# Minibinder design against protein adenylyltransferase

Target, protein adenylyltransferase: MISPHQKEYSSREEILSELKGLHGKLESEYHVQEIGLFGSIVRGDATDSSDIDILVSFSQIPDLFTFIRLEHYLTEIFNKKVDLVLKDSLKPYIRKYILSEVVYA

Starting minibinder: MKKYTLEEFLRIVYEFFRQEEEAERQGKKIEPDEEMLRISLEYLLEEGFNEVLRLAREYREKQ

Modelled complex:
């Protein structure tokens, strides 16, 4: 049996705690207004291979490079693929569904 | 008129971040130039923010 040393952010509480700790930096450096967790992690059906679905809004909408840079940053923090989603670009029906389950940090 | 197809643009974005990683190892920072920012805005206006990001992720995964 192999004894893996991988950190795994599979608990929504662990991910939310980390996001709360980052909020000041995210706000000052990236203009993040809201940041929250949704998807399989929140619903409780995540697997080890599941992405971390993060909903974000901004006080100032960033350029594409800044948004991708933020996504890469969060991926490195969690050591797990992050799917960063812009709240204001969601279609109405999908937006309503995601907002019904999102847990904000 | 756009200088690049969407796929060519996504390749350039991916290459930029690869170069940024190398620059960081050397203690340097790089930024996209004005042309890159302008072209990225054109694609965001045309395709939508979340769509461009989805395509960029798919491109990255295939590299």
């Amino acid at each position: 049996m192999i004894s893996p040393h991988q950190k795994e952010y599979s608990s929504r509480e662990e991910i939310l705690s980390e996001l709360k700790g980052l909020h000041g930096k995210l706000e000052s450096e990236y203009h993040v207004q809201e940041i929250g967790l949704f998807g399989s992690i929140v619903r409780g059906d995540a697997t080890d291979s599941s992405d971390i679905d993060i909903l974000v809004s901004f006080s100032q909408i960033p350029d594409l490079f800044t948004f991708i840079r933020l996504e890469h940053y969060l991926t490195e923090i969690f050591n797990k693929k992050v799917d960063l989603v812009l709240k204001d670009s969601l279609k109405p029906y999908i937006r309503k569904y995601i907002l019904s389950e999102v847990v904000y940090a | 008129m756009k200088k690049y197809t969407l796929e060519e643009f996504l390749r350039i974005v991916y290459e930029f971040f690869r170069q940024e990683e190398e620059a960081e190892r050397q203690g340097k920072k790089i930024e996209p130039d004005e042309e890159m920012l302008r072209i990225s805005l054109e694609y965001l206006l045309e395709e939508g923010f979340n769509e461009v990001l989805r395509l960029a992720r798919e491109y990255r995964e295939k590299q």

All structures and outcomes described here were computed with a structural model, so they are plausible predictions rather than measurements.

## Step 1: F16Y/F17G/S40N

All three original binder residues touched target F65. In helix 1, F16 had no other partner, while F17 also reached target I68, R69 and H72. S40, in helix 2, also lay against target L64.

The variant came out behind the starting design in the prediction, which left the starting design as the working design. The mutant could not be placed reliably on the target. Disturbing the surroundings of target F65 was a plausible cause, but the three effects could not be separated.

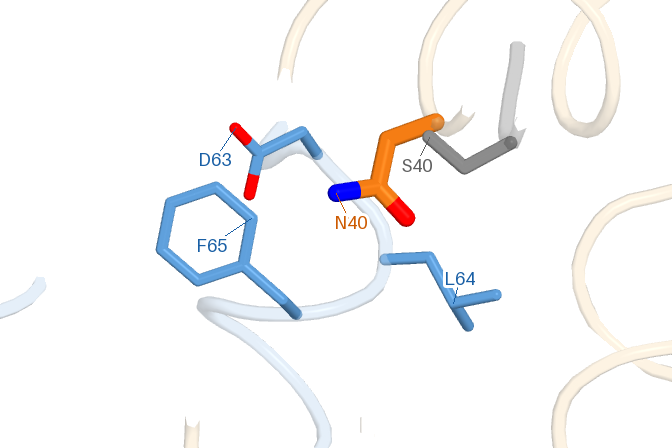
Binder S40N near target D63, L64 and F65, with the old side chain in gray, the new one in orange and target residues in blue. Throughout, dashed lines are the polar contacts of just the one model drawn; the text counts only contacts that most of the models share.

## Step 2: P32W

Binder P32, in the loop between helices 1 and 2, rested against target F65. Predicted binding was weaker with tryptophan, and the mutation was dropped. No dependable binding mode emerged. The large indole may have crowded target F65, or the loop may have needed proline's rigidity.

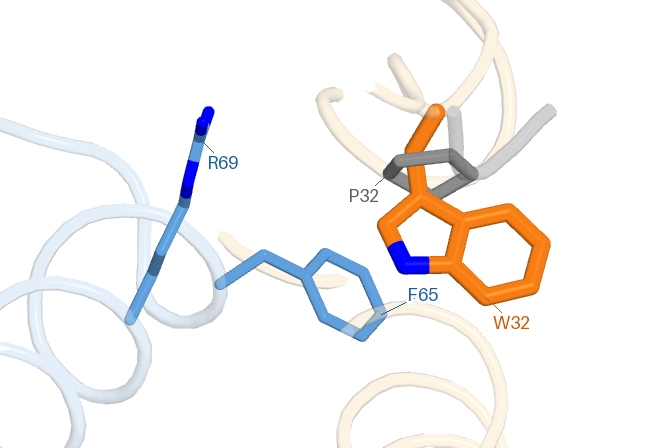
Binder P32W with target F65 and R69.

## Step 3: E61I

Near the end of helix 3, binder E61 formed a salt bridge with target K81. Its replacement by isoleucine was predicted to be neutral and was not kept. The new side chain made no lasting contact with the target, suggesting that the salt bridge contributed little, as is common for ion pairs exposed to water.

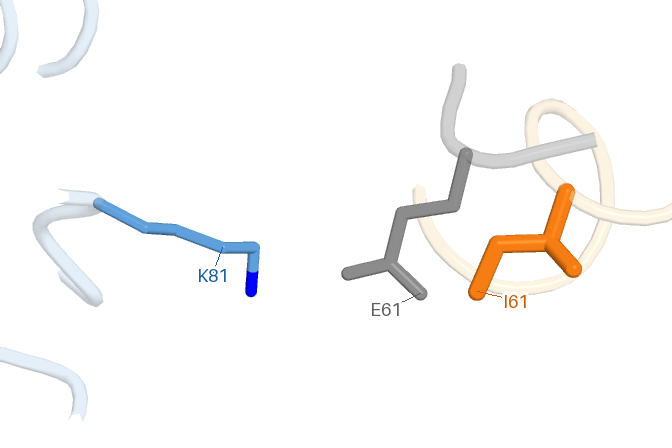
Binder E61I with target K81.

## Step 4: S40V

The small side chain of binder S40, in helix 2, sat against target L64 and F65. Predicted affinity decreased with valine, so serine stayed. The modelled complex was too uncertain to assign contacts. Although valine is hydrophobic like those target residues, its branched side chain may have needed more room than was available.

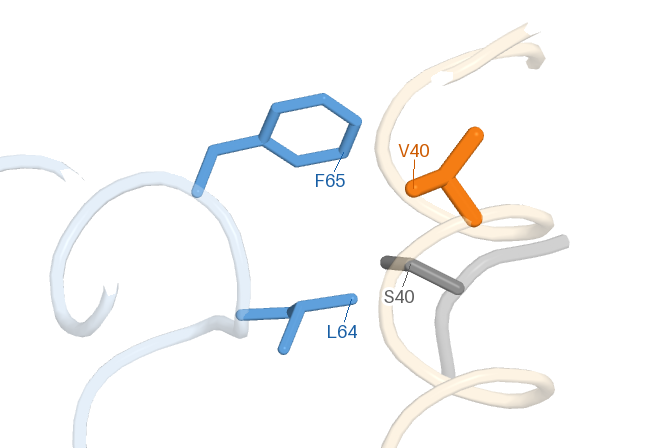
Binder S40V, overlaid on the earlier design's pose, with target L64 and F65.

## Step 5: F17Y/E21S/F49M

In helix 1, binder F17 contacted target F65, I68, R69 and H72, while binder E21 had no consistent partner. Binder F49, in helix 3, lay against target I61, F67 and L86.

This variant was expected to be a weaker binder and was set aside. Its position on the target was uncertain. The two interface mutations were likelier causes than E21S, though this step isolated neither.

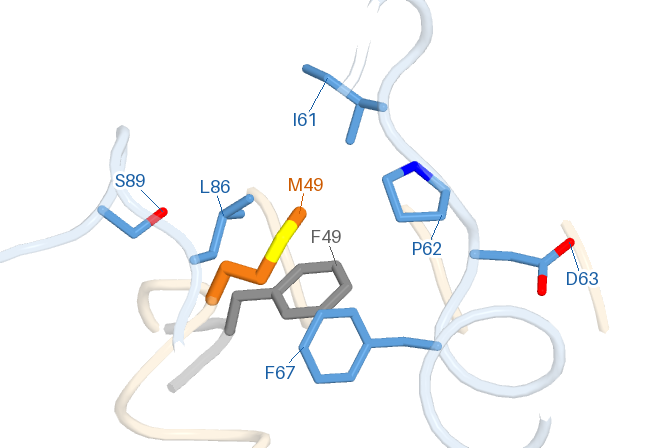
Binder F49M among target residues including I61, F67 and L86.

## Step 6: F49I

Here binder F49, whose ring met target I61, F67 and L86, was mutated alone. Predicted affinity was about the same, and the working design kept phenylalanine. Isoleucine still touched target F67 and L86 but not I61, and neighboring binder N50 gained a contact with target V85. An aliphatic side chain could apparently cover this hydrophobic patch adequately.

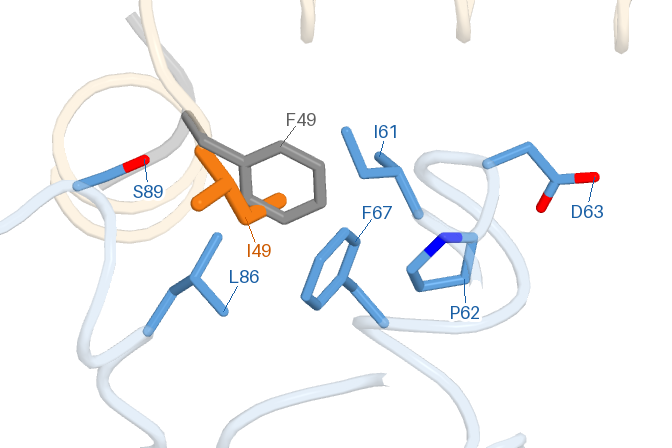
Binder F49I with nearby target residues, including I61, F67 and L86.

## Step 7: E31D/L37F/F49W

Binder loop residue E31 formed a salt bridge with target R69. Binder L37, in helix 2, touched target D63 and F65, and binder F49 touched target I61, F67 and L86.

The combination was predicted to be deleterious and was discarded. It gave no trustworthy complex. The shorter acid may have fallen short of target R69, or either larger hydrophobic residue may have crowded the interface.

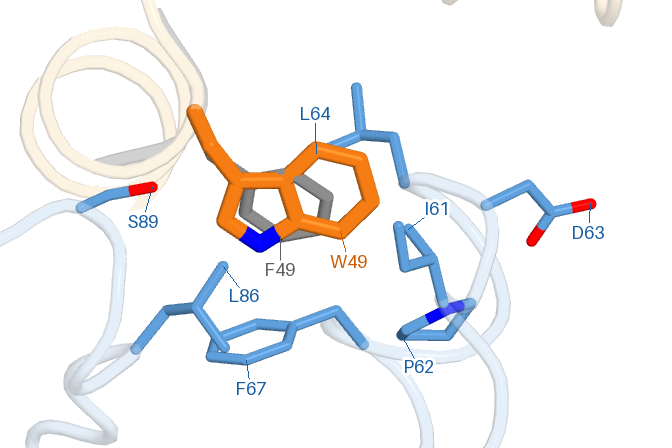
Binder F49W beside target residues including I61, L64, F67 and L86.

## Step 8: L53W

Binder L53, in helix 3, nestled against target L64, F67 and I68. With tryptophan, predicted binding was stronger, and this variant became the working design.

W53 kept target F67 and I68, exchanged L64 for E71, and formed a hydrogen bond to the backbone of target L84. Elsewhere, binder F9 reached target F65, and binder S40 gained a hydrogen bond to the backbone of target L64. Binder R57 lost its salt bridge with target E71, its packing against D83 and its own bond to the L84 backbone. The indole, which offers both a broad surface and an NH donor, seemed to take over part of the arginine's role.

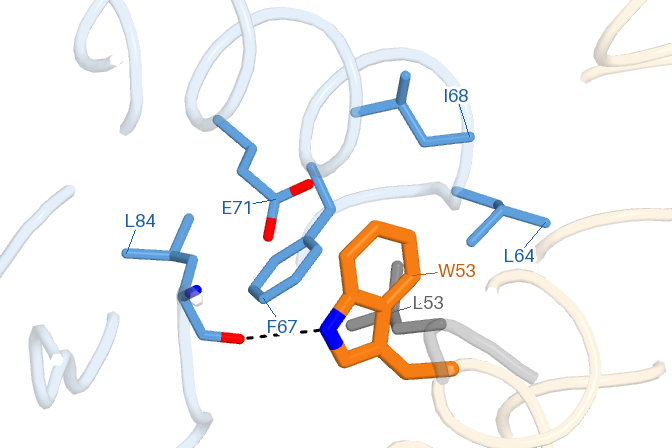
Binder L53W with target L64, F67, I68, E71 and L84.

## Step 9: F17D/L37I/L44F

In the new working design, binder F17 still touched target F65, I68, R69 and H72, while binder L37 and L44, both in helix 2, contacted target D63.

The triple mutant came out far behind in the prediction and was not carried forward. No reliable arrangement of the two chains was found. Replacing a ring with a charge, reshaping the face of helix 2, or both could have been responsible.

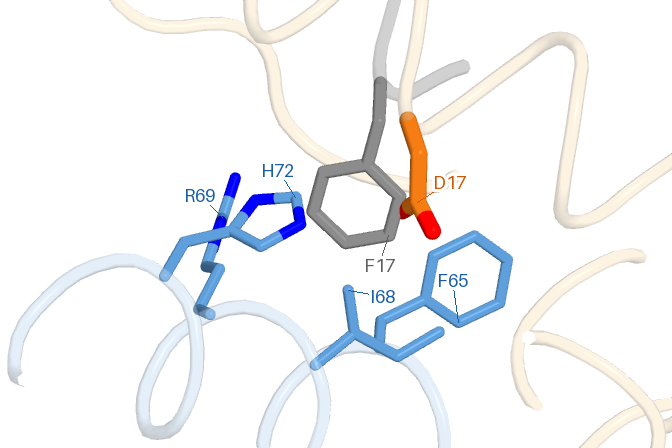
Binder F17D, superimposed on the earlier design's pose, with target F65, I68, R69 and H72.

## Step 10: F49Y

Binder F49 now lay against target P62, F67 and L86. Predicted affinity decreased with tyrosine, so the working design was unchanged.

Y49 touched target I61, P62 and L86 and hydrogen-bonded to the P62 backbone, but lost F67. Binder R57 regained its salt bridge with target E71, while binder Y14 lost contact with target I68. Satisfying the hydroxyl may have drawn the ring away from target F67, at a cost that the new polar contacts did not repay.

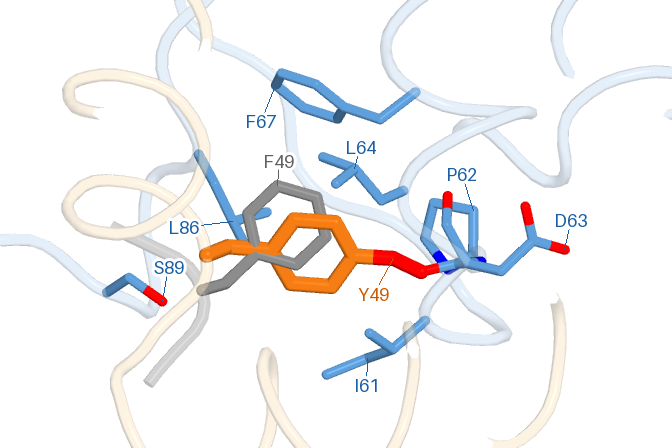
Binder F49Y with target residues including I61, P62, F67 and L86.

## Step 11: F49A

This mutation removed the binder ring that touched target P62, F67 and L86. It was predicted to be deleterious and was dropped.

Of those partners, A49 retained only L86, while its backbone formed a hydrogen bond with target S89. Binder S40 and R57 gained contacts with target L64 and E71, respectively, whereas binder Y14 and F17 lost theirs with target I68 and H72. Alanine was probably too small for the patch. Like tyrosine, it lost target F67, which the tolerated isoleucine had kept.

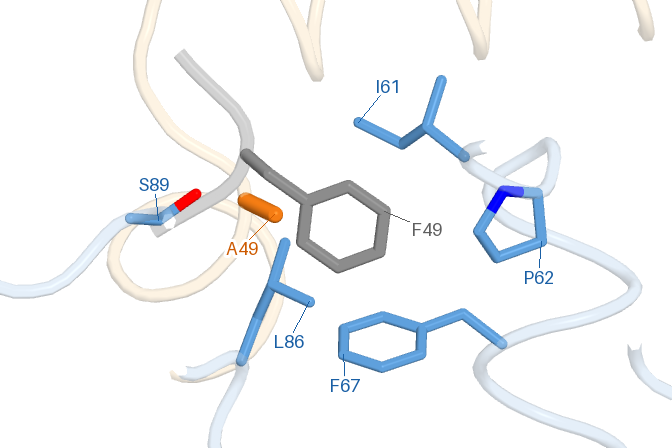
Binder F49A with target I61, P62, F67, L86 and S89.

## Step 12: I30V

Binder loop residue I30 used its backbone to form a hydrogen bond with target R69. With valine, predicted binding was much weaker, and isoleucine was retained. The variant had no well-defined position on the target. The contacts did not explain this, since valine offers the same backbone groups.

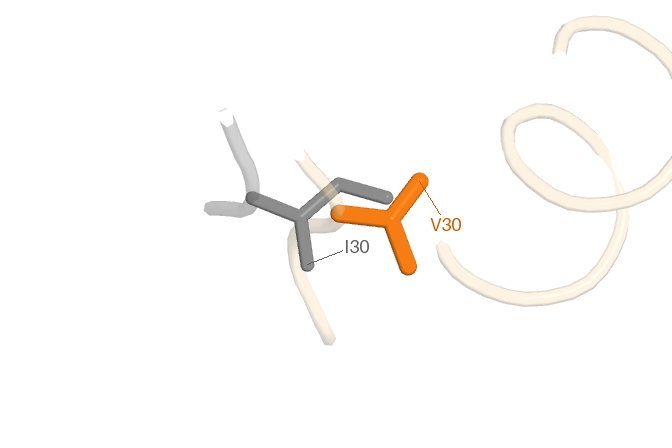
Binder I30V, with no target residue close enough to be drawn.

## Step 13: S40N

Binder S40 touched target F65 and hydrogen-bonded to the backbone of target L64. Asparagine, this time introduced alone, caused a large decrease in predicted affinity and was rejected. The complex was too uncertain to interpret. Together with S40V, this suggested a size limit, since both a polar and a nonpolar larger residue had fallen behind serine.

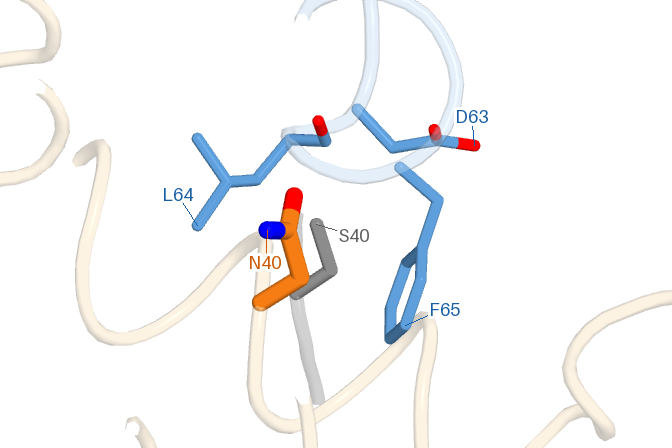
Binder S40N beside target D63, L64 and F65.

## Step 14: F17Y

This mutation added a hydroxyl to binder F17, whose ring lay among target F65, I68, R69 and H72. The variant was expected to be a much weaker binder and was not kept. No convincing binding mode was found. There may have been no room for a hydroxyl at the ring's tip, which could also have contributed to the outcome of step 5.

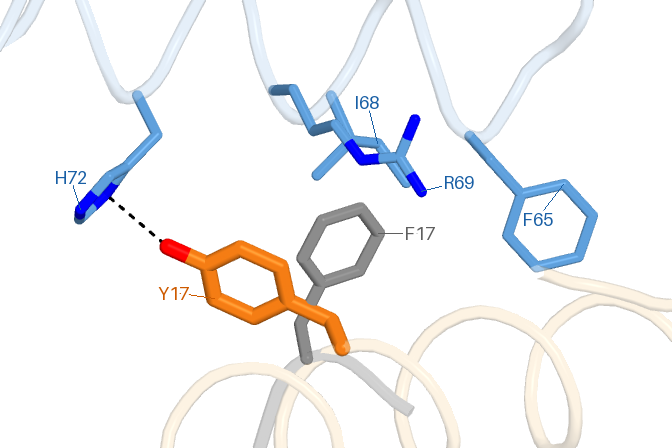
Binder F17Y with target F65, I68, R69 and H72.

## Step 15: F17D/L41Y/W53I

One residue changed in each helix. Binder F17 had touched target F65, I68, R69 and H72, and binder L41 had touched target D63. Binder W53 had lain against target F67, I68 and E71 and hydrogen-bonded to the L84 backbone.

The variant came out far ahead in the prediction, and all three mutations entered the working design.

D17 touched only target H72, with which it formed a hydrogen bond, and Y41 made no persistent target contact. I53 met target L64, F67 and I68, as the original leucine had. Binder F9 and S40 gained packing against target L64, and binder E20 against target R69. Binder F9, V13 and Y14 lost contacts with target F65, L64 and I68, respectively.

A short polar partner for the histidine and a closer fit around target L64 may both have helped, but no single mutation could be credited. F17D had also been part of step 9, so its company evidently mattered.

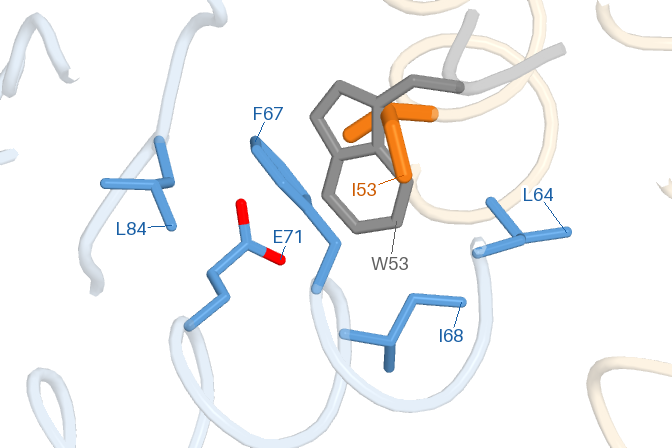
Binder W53I with target L64, F67, I68, E71 and L84.

## Step 16: N50S

Binder N50, in helix 3, hydrogen-bonded to the backbone of target L86, a strand residue, and rested against target L86 and S89. Predicted affinity decreased sharply with serine, so asparagine stayed. The variant could not be positioned with any certainty. Serine was probably too short to reach the backbone group that the amide had engaged.

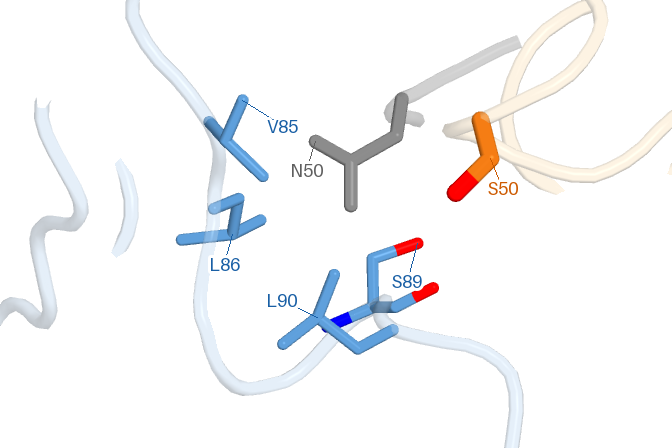
Binder N50S, overlaid on the earlier design's pose, with target V85, L86, S89 and L90.

## Step 17: R11K

Binder R11, in helix 1, had no regular contact with the target. The lysine variant came out about level in the prediction and was not adopted. K11 likewise found no target partner, and keeping a positive charge outside the interface presumably changed little.

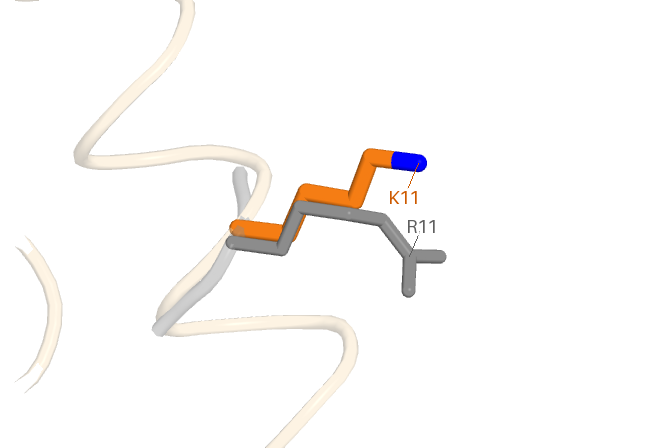
Binder R11K, with no target residue near enough to be shown.

## Step 18: L44F

In helix 2 of the working design, L44 leaned against target L64. Phenylalanine was predicted to be strongly deleterious and was discarded. F44 made no sustained contact with the target, suggesting that the rigid ring did not fit where leucine had. The same mutation may have contributed to the loss in step 9.

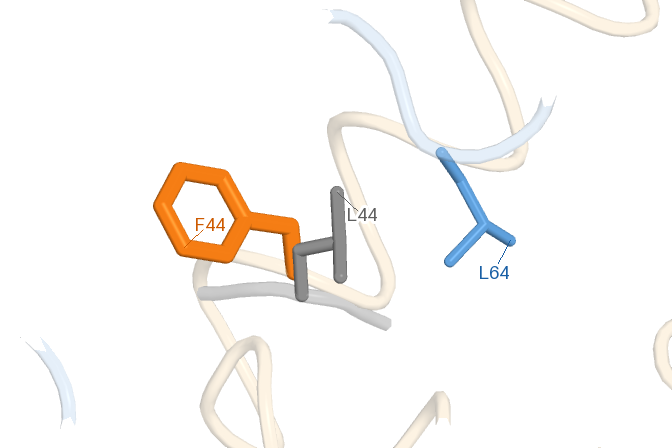
Binder L44F with target L64.

## Step 19: L37I

Binder L37, in helix 2, touched target D63 and F65. Predicted binding was weaker with isoleucine, so leucine remained.

I37 kept target D63 but lost F65. Binder F9 and I12 gained contacts with target F65, and binder V13 with target L64. However, binder S40 and I53 lost target L64, and binder E20 lost its packing against target R69. Moving the side chain's branch closer to the backbone seemed to shift the fit across the hydrophobic center.

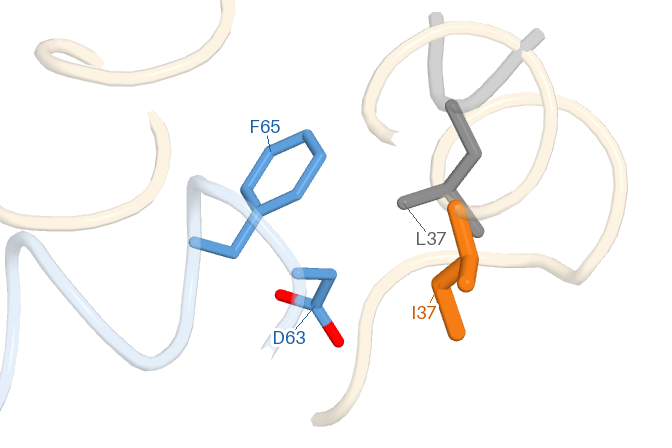
Binder L37I with target D63 and F65.

## Final design

The best design overall came from step 15. It differed from the starting design by F17D/L41Y/L53I, had a confidently modelled interface and was expected to be a much stronger binder.

Final sequence: MKKYTLEEFLRIVYEFDRQEEEAERQGKKIEPDEEMLRISYEYLLEEGFNEVIRLAREYREKQ

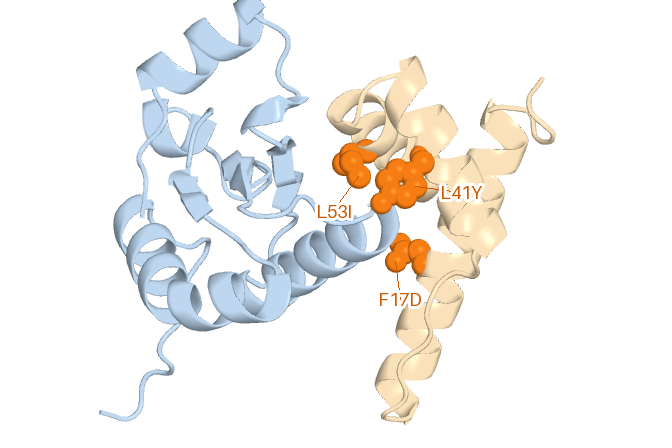
The whole final complex, with the target in pale blue, the binder in pale orange and side chains that differ from the start as orange spheres.

## What the predictions favored

The predictions favored a closely fitted hydrophobic surface around target L64, F65, F67 and I68. Binder F9, V13, F16, P32, M36, L37, L44, F49, V52 and I53 supplied it, although several were never varied. Shape mattered: leucine was preferred to isoleucine at binder position 37 and to phenylalanine at 44, and proline to tryptophan at 32. Position 40 favored the small serine over valine or asparagine.

Binder position 49 favored a nonpolar side chain that reached target F67, with phenylalanine and isoleucine about equal and tyrosine and alanine behind. At position 53, tryptophan improved on leucine, while the best design carried isoleucine, which was never tested alone.

Among the polar contacts, binder N50, bonded to the target L86 backbone, had the clearest support. The best design also paired binder D17 with target H72, binder E20 with target R69, and binder R57 with target E71 and D83, though none of these pairings was tested in isolation. The salt bridge from binder E61 to target K81 appeared dispensable.

Overall, the predictions argued against adding bulk at binder positions 32, 40 and 44, placing tyrosine at 17, or shortening N50. Even conservative mutations such as I30V and L37I decreased predicted affinity.